Antibody Fv design against an HTH arsR-type domain-containing protein

Target, a bacterial HTH arsR-type domain-containing protein: MATKAKSASPALTDLRALEQAAECLKTLAHPHRLRMVQMLLRGRYTVGELAEACGIASHMASEHLRLMQRCGFLTSEKDGRRAYYQVAEPHLADLMRCVEARFGG

Starting Fv, with heavy (HC) and light (LC) chains each numbered sequentially: VH: EVQLQESGPSLVKPSQTLSLTCSVTGDSVTDDDWSWIRKFPGNKLEYMGYIDERGRTYYHPSLKSRISITRDTSKNQYYLQLNSVTTEDTATYYCARHPLEYWGQGTSVTVSS VL: DIVLTQSPATLSVTPGDSVSLSCRASQSFDFGLHWYQQKSHESPRLLIKYATELVSGIPSRFSGSGSGTDFTLSINSVETEDFGMYFCQQPGEDYITFGGGTKLEIK

Structure prediction before any mutation:
């Protein structure tokens, strides 16, 4: 007698998970935040260096970085009294590759 | 422990330049953003500006034509220079490390003839 | 520029009362707002950062709330050492600015 197997795979992502994803995507929806992610995927930079590359004041760069940290895209570590940020979300590189392919040269 | 101490004149004549020094211990002036803030009579605070770890400066727009913030890494000090002062520049001046968790004690400056 | 308007200008209370201090921004901004306390003859002290984050060493009777344009500092059961000036500060989409302050004084 054959037993019925149940599907384990959902067809669509749960709407509550998509609400969380939407909030995180809003965090990336800023040109300076996208630029900082590009740089952090390629190297290690101080907050001041990130600010300079974006043409903004250091305190604004710090605010942008903290926003991305709060949603889990970045982590920070201290080296002395400086905070350095690094990419924490392994799929962020894939997302940025798509952005660069569509809008980059 | 980070400590900041302001020093400079307590009395400056109108049209002169106000020059203040912040001496920092327990941290390096090349490792953070180092700020100047002032408190006017009547308890109003104004964020004047800072110098960052790369030596770039940020200034409040109302002061941009008169203000200069510099540093001396060998002495671990940073400085405020405010040109062409008037009696409206009478205030208590504070140095602080951004994001303003560490403040100096403040130094009172009177601009008067 | 973002203008921060604090109200009331003066708040007179008896120790043990619970109070709320208001800070209203002239326009919305993404970043949180900071709260400072300054007692007579002392330097300002950071209490709350990013609207809700209590700074290490600050008593738990202090809390912050709000977002967008409306922010509140709450003190549950005011103690005698809490009297003084309170300032909000926005970390700045344009420029770093402070509110005009609220004086918390004994009734």
């Amino acid at each position: 007698m054959a037993t019925k197997a149940k599907s384990a795979s959902p067809a669509l992502t749960d709407l509550r998970a998509l609400e969380q994803a939407a909030e995180c995507l809003k965090t990336l929806a800023h040109p300076h935040r996208l630029r900082m992610v590009q740089m952090l995927l390629r190297g290690r930079y101080t907050v001041g260096e990130l600010a300079e590359a974006c043409g903004i004041a250091s305190h604004m760069a710090s605010e942008h970085l903290r926003l991305m940290q709060r949603c889990g895209f970045l982590t920070s570590e201290k080296d002395g009294r400086r905070a350095y940020y690094q990419v924490a979300e392994p799929h962020l590189a894939d997302l940025m590759r798509c952005v660069e392919a569509r809008f980059g040269g | 422990e980070v400590q900041l101490q302001e020093s400079g004149p307590s009395l400056v004549k109108p049209s002169q330049t106000l020059s203040l020094t912040c001496s920092v211990t327990g941290d390096s002036v090349t490792d953070d953003d180092w700020s100047w803030i002032r408190k006017f009579p009547g308890n109003k605070l104004e964020y004047m500006g800072y110098i960052d770890e790369r030596g770039r400066t940020y200034y409040h727009p109302s002061l941009k034509s008169r203000i200069s913030i510099t540093r001396d890494t060998s002495k671990n000090q940073y400085y405020l220079q405010l040109n062409s002062v008037t009696t409206e520049d009478t205030a208590t001046y504070y140095c602080a490390r951004h994001p303003l968790e560490y403040w100096g004690q403040g130094t009172s400056v009177t601009v008067s003839s | 520029d973002i203008v921060l308007t604090q109200s009331p200008a003066t708040l007179s209370v008896t120790p043990g009362d619970s109070v709320s201090l208001s800070c209203r921004a002239s326009q919305s901004f993404d970043f949180g707002l900071h709260w400072y306390q300054q007692k007579s003859h002392e330097s300002p002290r950071l209490l709350i950062k990013y609207a809700t984050e209590l700074v290490s060493g600050i008593p738990s009777r202090f809390s912050g709330s709000g977002s967008g344009t409306d922010f509140t500092l709450s003190i549950n059961s005011v103690e005698t050492e809490d009297f003084g000036m309170y300032f909000c500060q926005q970390p700045g989409e344009d420029y770093i600015t402070f509110g005009g302050g609220t004086k918390l004084e004994i009734k």

All structures and effects described here came from comparing computer predictions, and none was measured.

Round 1. HC Arg56 to His replaced a CDR-H2 residue that packed against target Ala51 and Glu52 and hydrogen-bonded to the Ile56 backbone. The takeaway was that predicted binding held roughly steady, so the starting design remained the template. The histidine made no lasting contact, and HC Arg54 traded its contacts with target Glu49 for a hydrogen bond to the Gly48 backbone, which may have offset the loss.

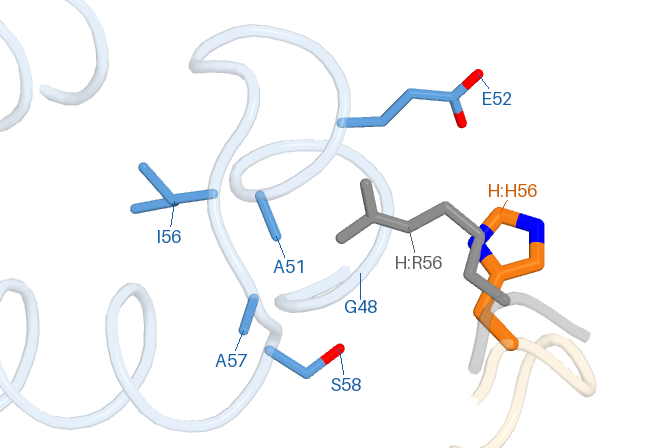
HC Arg56 to His near target Ala51, Glu52 and Ile56, with the old side chain gray, the new one orange and target residues blue. Each close-up shows one of several predicted models, with close polar atoms joined by dashes; some don't hold up in repeat predictions, and the text doesn't count them.

Round 2. LC Phe31 to Ala was paired with LC Tyr50 to Thr. The CDR-L1 phenylalanine lay against target Glu63, His64 and Leu67, while the CDR-L2 tyrosine packed against and hydrogen-bonded to Glu63 and Arg66. Given these swaps, the model expected diminished binding, and both were dropped. No reliable pose emerged. Removing two rings probably left this helical surface poorly covered, though their effects could not be separated.

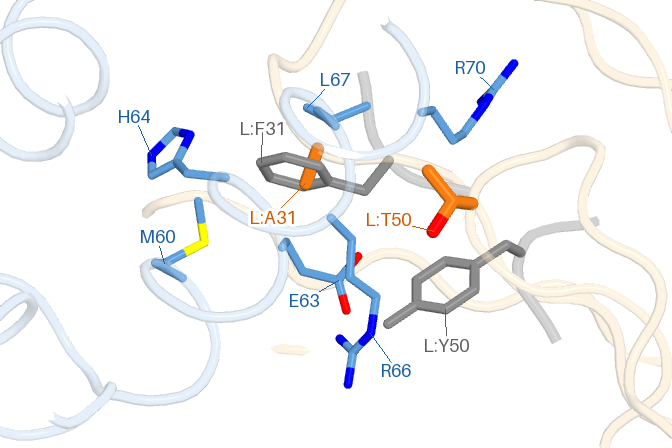
LC Phe31 to Ala and LC Tyr50 to Thr beside target Glu63, His64, Arg66 and Leu67.

Round 3. LC Asp30 to Leu came with LC Pro91 to Glu. The CDR-L1 aspartate only grazed target Arg33 and Leu67, and the CDR-L3 proline rested on Glu63. The pair made predicted binding far weaker and was discarded. The model could not place the variant with confidence. A new carboxylate facing target Glu63 may have been repelled, but neither swap was tested alone.

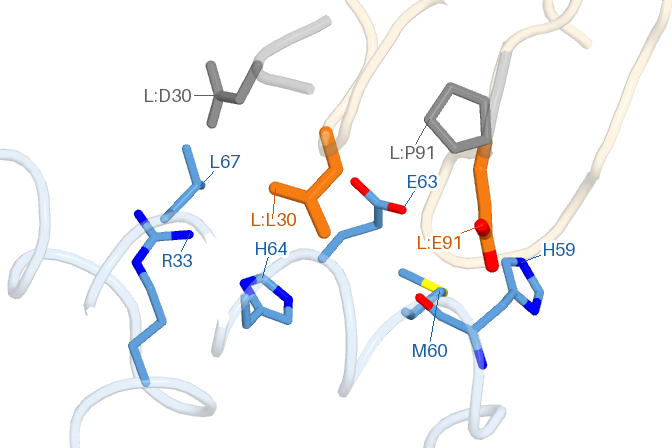
LC Pro91 to Glu and LC Asp30 to Leu, overlaid on the template's pose near target Arg33, His59, Glu63 and Leu67.

Round 4. LC Tyr50 to Phe removed only the hydroxyl from the side chain that packed against and hydrogen-bonded to target Glu63 and Arg66. The swap was predicted to be affinity-reducing, and the tyrosine stayed. The pose was too uncertain to read, but the result suggested that a ring alone was insufficient beside these charged residues.

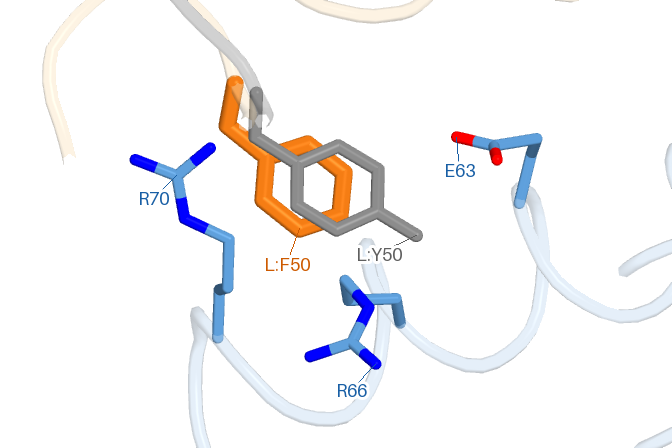
LC Tyr50 to Phe beside target Glu63, Arg66 and Arg70.

Round 5. HC Asp33 to Ser changed a CDR-H1 residue in faint contact with target Ser58 and His59. In short, modelled binding held about steady, and the template was unchanged. The serine just brushed Ser58, so neither side chain seemed to contribute much in this pose.

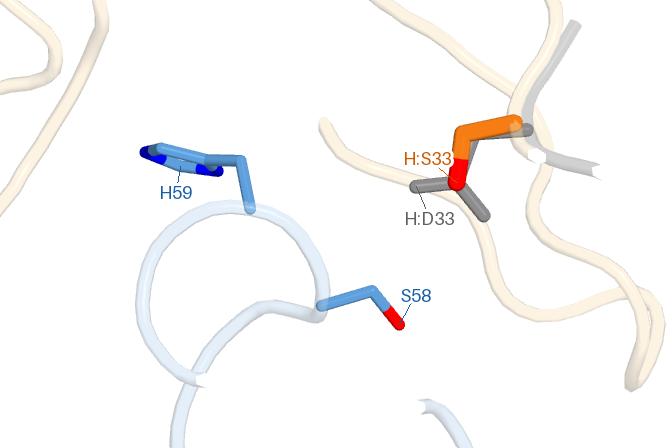
HC Asp33 to Ser near target Ser58 and His59.

Round 6. LC Pro91 to Asn replaced the proline resting on target Glu63. With this swap, the model expected improved binding, and the variant became the template. The asparagine packed against target His59 and Glu63 and hydrogen-bonded to the latter. HC Asp31 gained packing on target Arg82, while HC His98 lost its contact with His59. A neutral amide probably suited the site because it could donate a hydrogen bond, which neither proline nor a charged glutamate can.

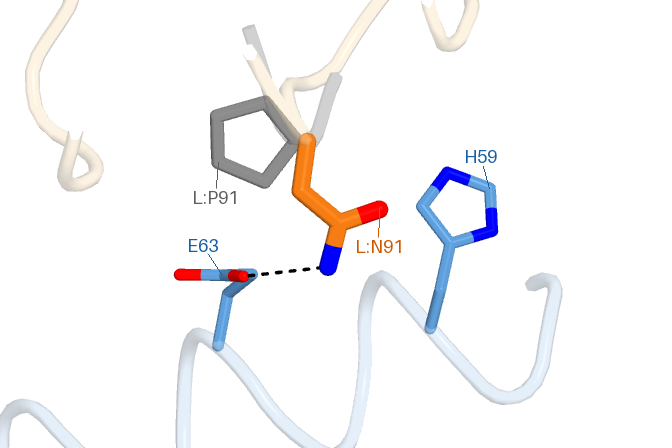
LC Pro91 to Asn beside target His59 and Glu63.

Round 7. HC Asp52 to Asn neutralized a CDR-H2 residue that packed against and hydrogen-bonded to target Ser58. This made predicted binding weaker and was not kept. The hydrogen bond survived, but the packing was lost, and HC Arg56 left the target Ile56 backbone for a salt bridge with Glu52. LC Glu53 also paired with target Arg70. The aspartate's charge may have helped organize its loop, though these mixed changes gave no clear explanation.

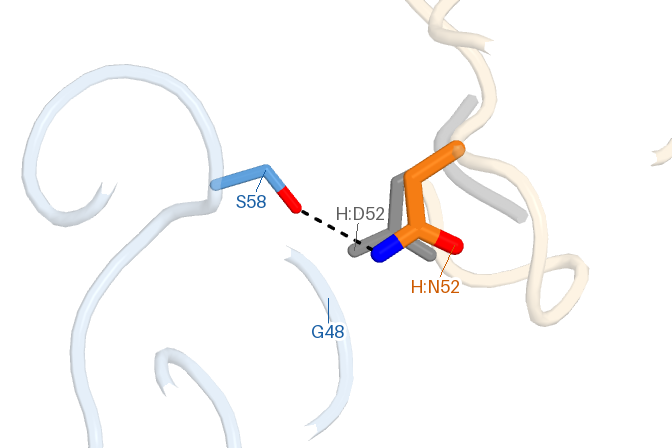
HC Asp52 to Asn near target Gly48 and Ser58.

Round 8. LC Ala51 to Glu added a charge at a CDR-L2 position with no stable target contact. It was predicted to be affinity-enhancing and entered the template. The glutamate made no stable contact either, but the pose shifted. HC Asp33 now hydrogen-bonded to the backbones of target Ser58 and His59 and to the His59 side chain, while HC Asp27 and HC Thr30 let go of target Arg81 and Arg82, respectively. The benefit appeared indirect, and the contacts did not reveal what caused the shift.

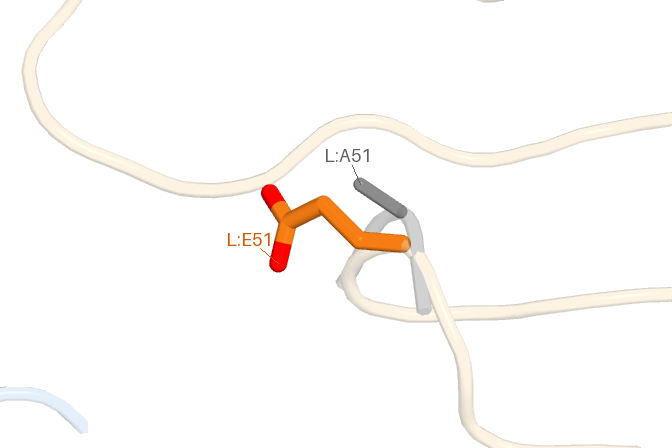
LC Ala51 to Glu, with no target residue close enough to be drawn.

Round 9. HC Gly26 to Tyr accompanied HC Arg54 to His. In this pose the CDR-H1 glycine had no persistent contact, and the CDR-H2 arginine packed against target Glu52. The upshot was little change in predicted binding, and neither swap was adopted. The tyrosine found no partner and the histidine only skimmed target Gly48 and Glu52, suggesting that little depended on these positions in this template.

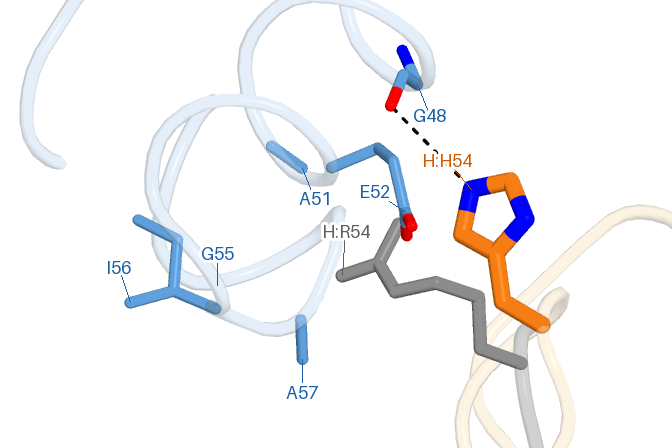
HC Arg54 to His near target Gly48, Ala51 and Glu52.

Round 10. LC Phe31 to Leu substituted a smaller hydrophobic side chain for the ring that now spanned target Met60, Glu63, His64 and Leu67. Given this swap, the model expected reduced binding, and the phenylalanine stayed. The leucine reached only Glu63 and His64, and HC Arg56 lost its packing on target Gly55. New salt bridges from LC Asp30 to target Arg33 and from LC Glu51 to target Arg70 did not compensate. The ring's breadth probably mattered for reaching both nonpolar residues, Met60 and Leu67.

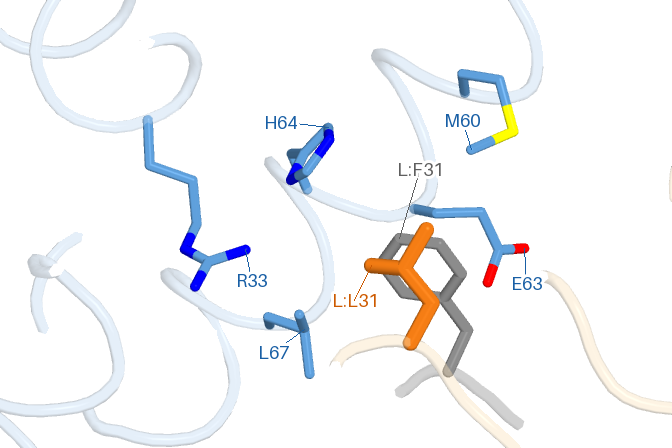
LC Phe31 to Leu beside target Met60, Glu63, His64 and Leu67.

Round 11. LC Tyr50 to Glu replaced the residue that hydrogen-bonded to target Glu63 and packed against both it and Arg66. The swap made modelled binding much weaker and was set aside. The glutamate formed salt bridges with target Arg66 and Arg70 but sat close to the like charge of Glu63. That repulsion, together with the lost ring and hydrogen bond, probably outweighed the new ion pairs.

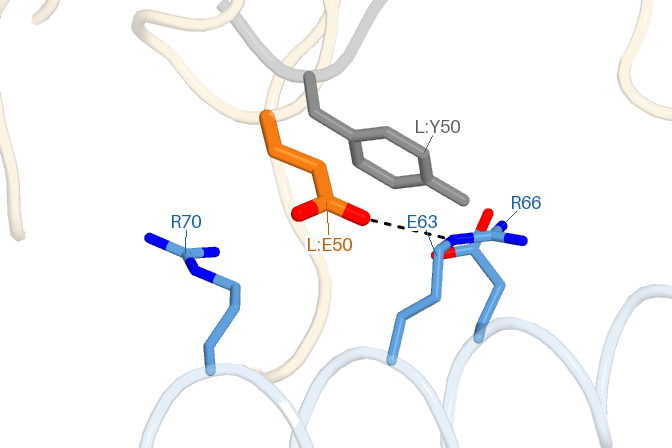
LC Tyr50 to Glu among target Glu63, Arg66 and Arg70.

Round 12. HC Arg56 to Lys kept the charge of a residue that lay against target Gly55 and hydrogen-bonded to the Ile56 backbone. It was predicted to be affinity-reducing, so the arginine remained. The lysine formed a salt bridge with target Glu52 instead. HC Asp33 lost two of its hydrogen bonds to target Ser58 and His59, and HC Asp52 came off Ala57, although other contacts formed with Arg81 and His59. Since histidine had been tolerated here in the earlier pose, the cost may have come from this wider rearrangement more than from the lost Ile56 bond.

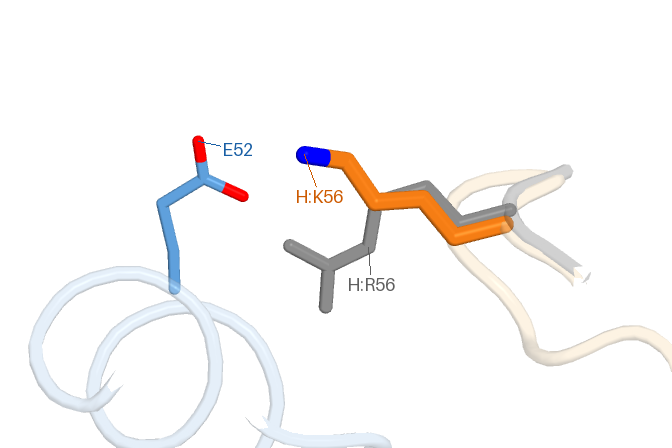
HC Arg56 to Lys near target Glu52, with the old binder overlaid on the new pose.

Round 13. HC Glu53 to Ser was combined with LC Gly92 to Asp. The CDR-H2 glutamate hydrogen-bonded to target Ser58, and the CDR-L3 glycine lightly touched Met60. The takeaway was that predicted binding improved, and both swaps joined the template. The serine only grazed Ser58 and the aspartate had no steady partner, while HC Asp27 regained its salt bridge with target Arg81. The local contacts did not explain the gain, and neither swap could be credited alone.

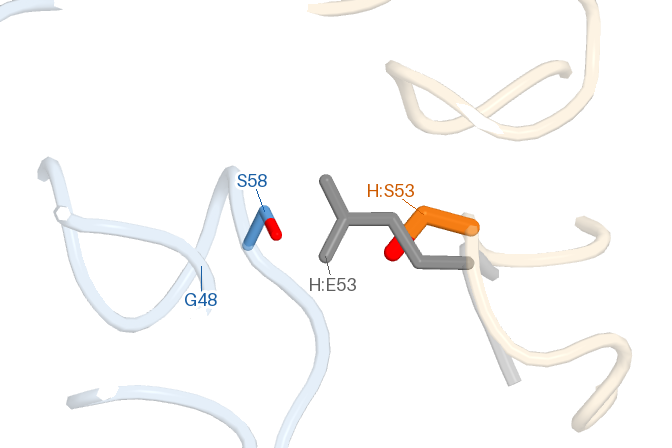
HC Glu53 to Ser near target Gly48 and Ser58.

Round 14. HC Arg54 to His came with LC Tyr50 to Asp. The arginine now both packed against and formed a salt bridge with target Glu52, and the tyrosine still engaged Glu63 and Arg66. With this pair, the model expected diminished binding, and the template stood. The histidine hardly reached Glu52. The aspartate paired with target Arg66 but lay near Glu63, echoing the charge conflict of round 11, while LC Glu51 paired with target Arg70. Either swap could have contributed to the decline.

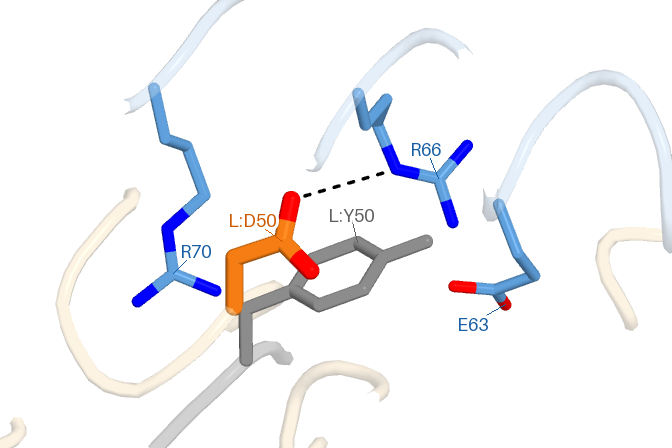
LC Tyr50 to Asp beside target Glu63, Arg66 and Arg70.

Round 15. LC Phe31 to Asp put a short acid in place of the ring covering target Met60, Glu63, His64 and Leu67. It made predicted binding far weaker and was not carried forward. No dependable pose was found. Aspartate probably both gave up the nonpolar packing and brought a like charge toward Glu63.

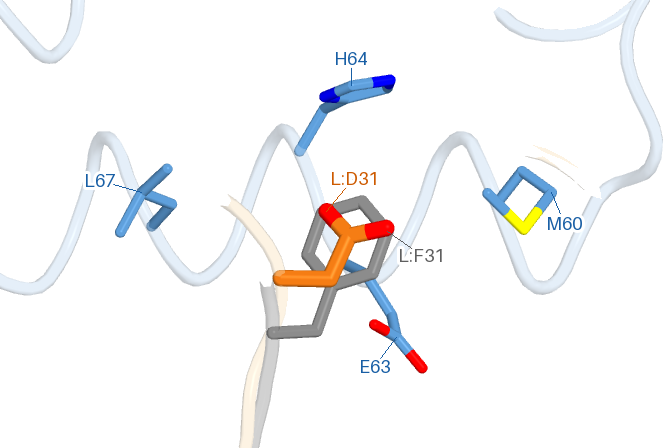
LC Phe31 to Asp beside target Met60, Glu63, His64 and Leu67.

The best design was the round 13 template, carrying HC Glu53 to Ser, LC Ala51 to Glu, LC Pro91 to Asn and LC Gly92 to Asp. Its predicted binding was far better than the starting design's, with moderate confidence in the modelled interface.

Its sequence: VH: EVQLQESGPSLVKPSQTLSLTCSVTGDSVTDDDWSWIRKFPGNKLEYMGYIDSRGRTYYHPSLKSRISITRDTSKNQYYLQLNSVTTEDTATYYCARHPLEYWGQGTSVTVSS VL: DIVLTQSPATLSVTPGDSVSLSCRASQSFDFGLHWYQQKSHESPRLLIKYETELVSGIPSRFSGSGSGTDFTLSINSVETEDFGMYFCQQNDEDYITFGGGTKLEIK

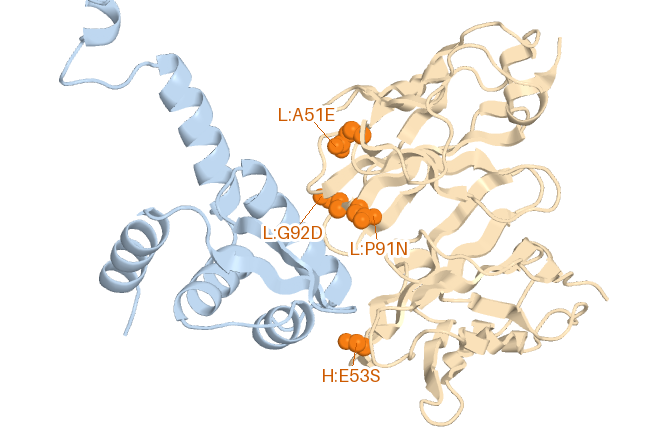
The whole final complex, with the target pale blue, the binder pale orange and side chains that differ from the start as orange spheres.

The predictions favored neutral hydrogen-bond donors around target Glu63, supplied by LC Tyr50, which also packed against Arg66, and by LC Asn91. They favored a broad aromatic ring at LC position 31, covering the helical patch of target Met60, Glu63, His64 and Leu67. On the heavy chain, the preferred arrangement had HC Asp33 hydrogen-bonding to target Ser58 and His59, HC Asp52 against Ala57, and HC Arg56 reaching Glu52, Gly55 and the Ile56 backbone. LC Glu51 and the pair of HC Ser53 and LC Asp92 helped in the models without forming strong contacts of their own.

The predictions argued against acids facing target Glu63, smaller side chains at LC position 31, and even the conservative swaps LC Tyr50 to Phe, HC Asp52 to Asn and HC Arg56 to Lys. New salt bridges did not make up for lost aromatic packing in these models.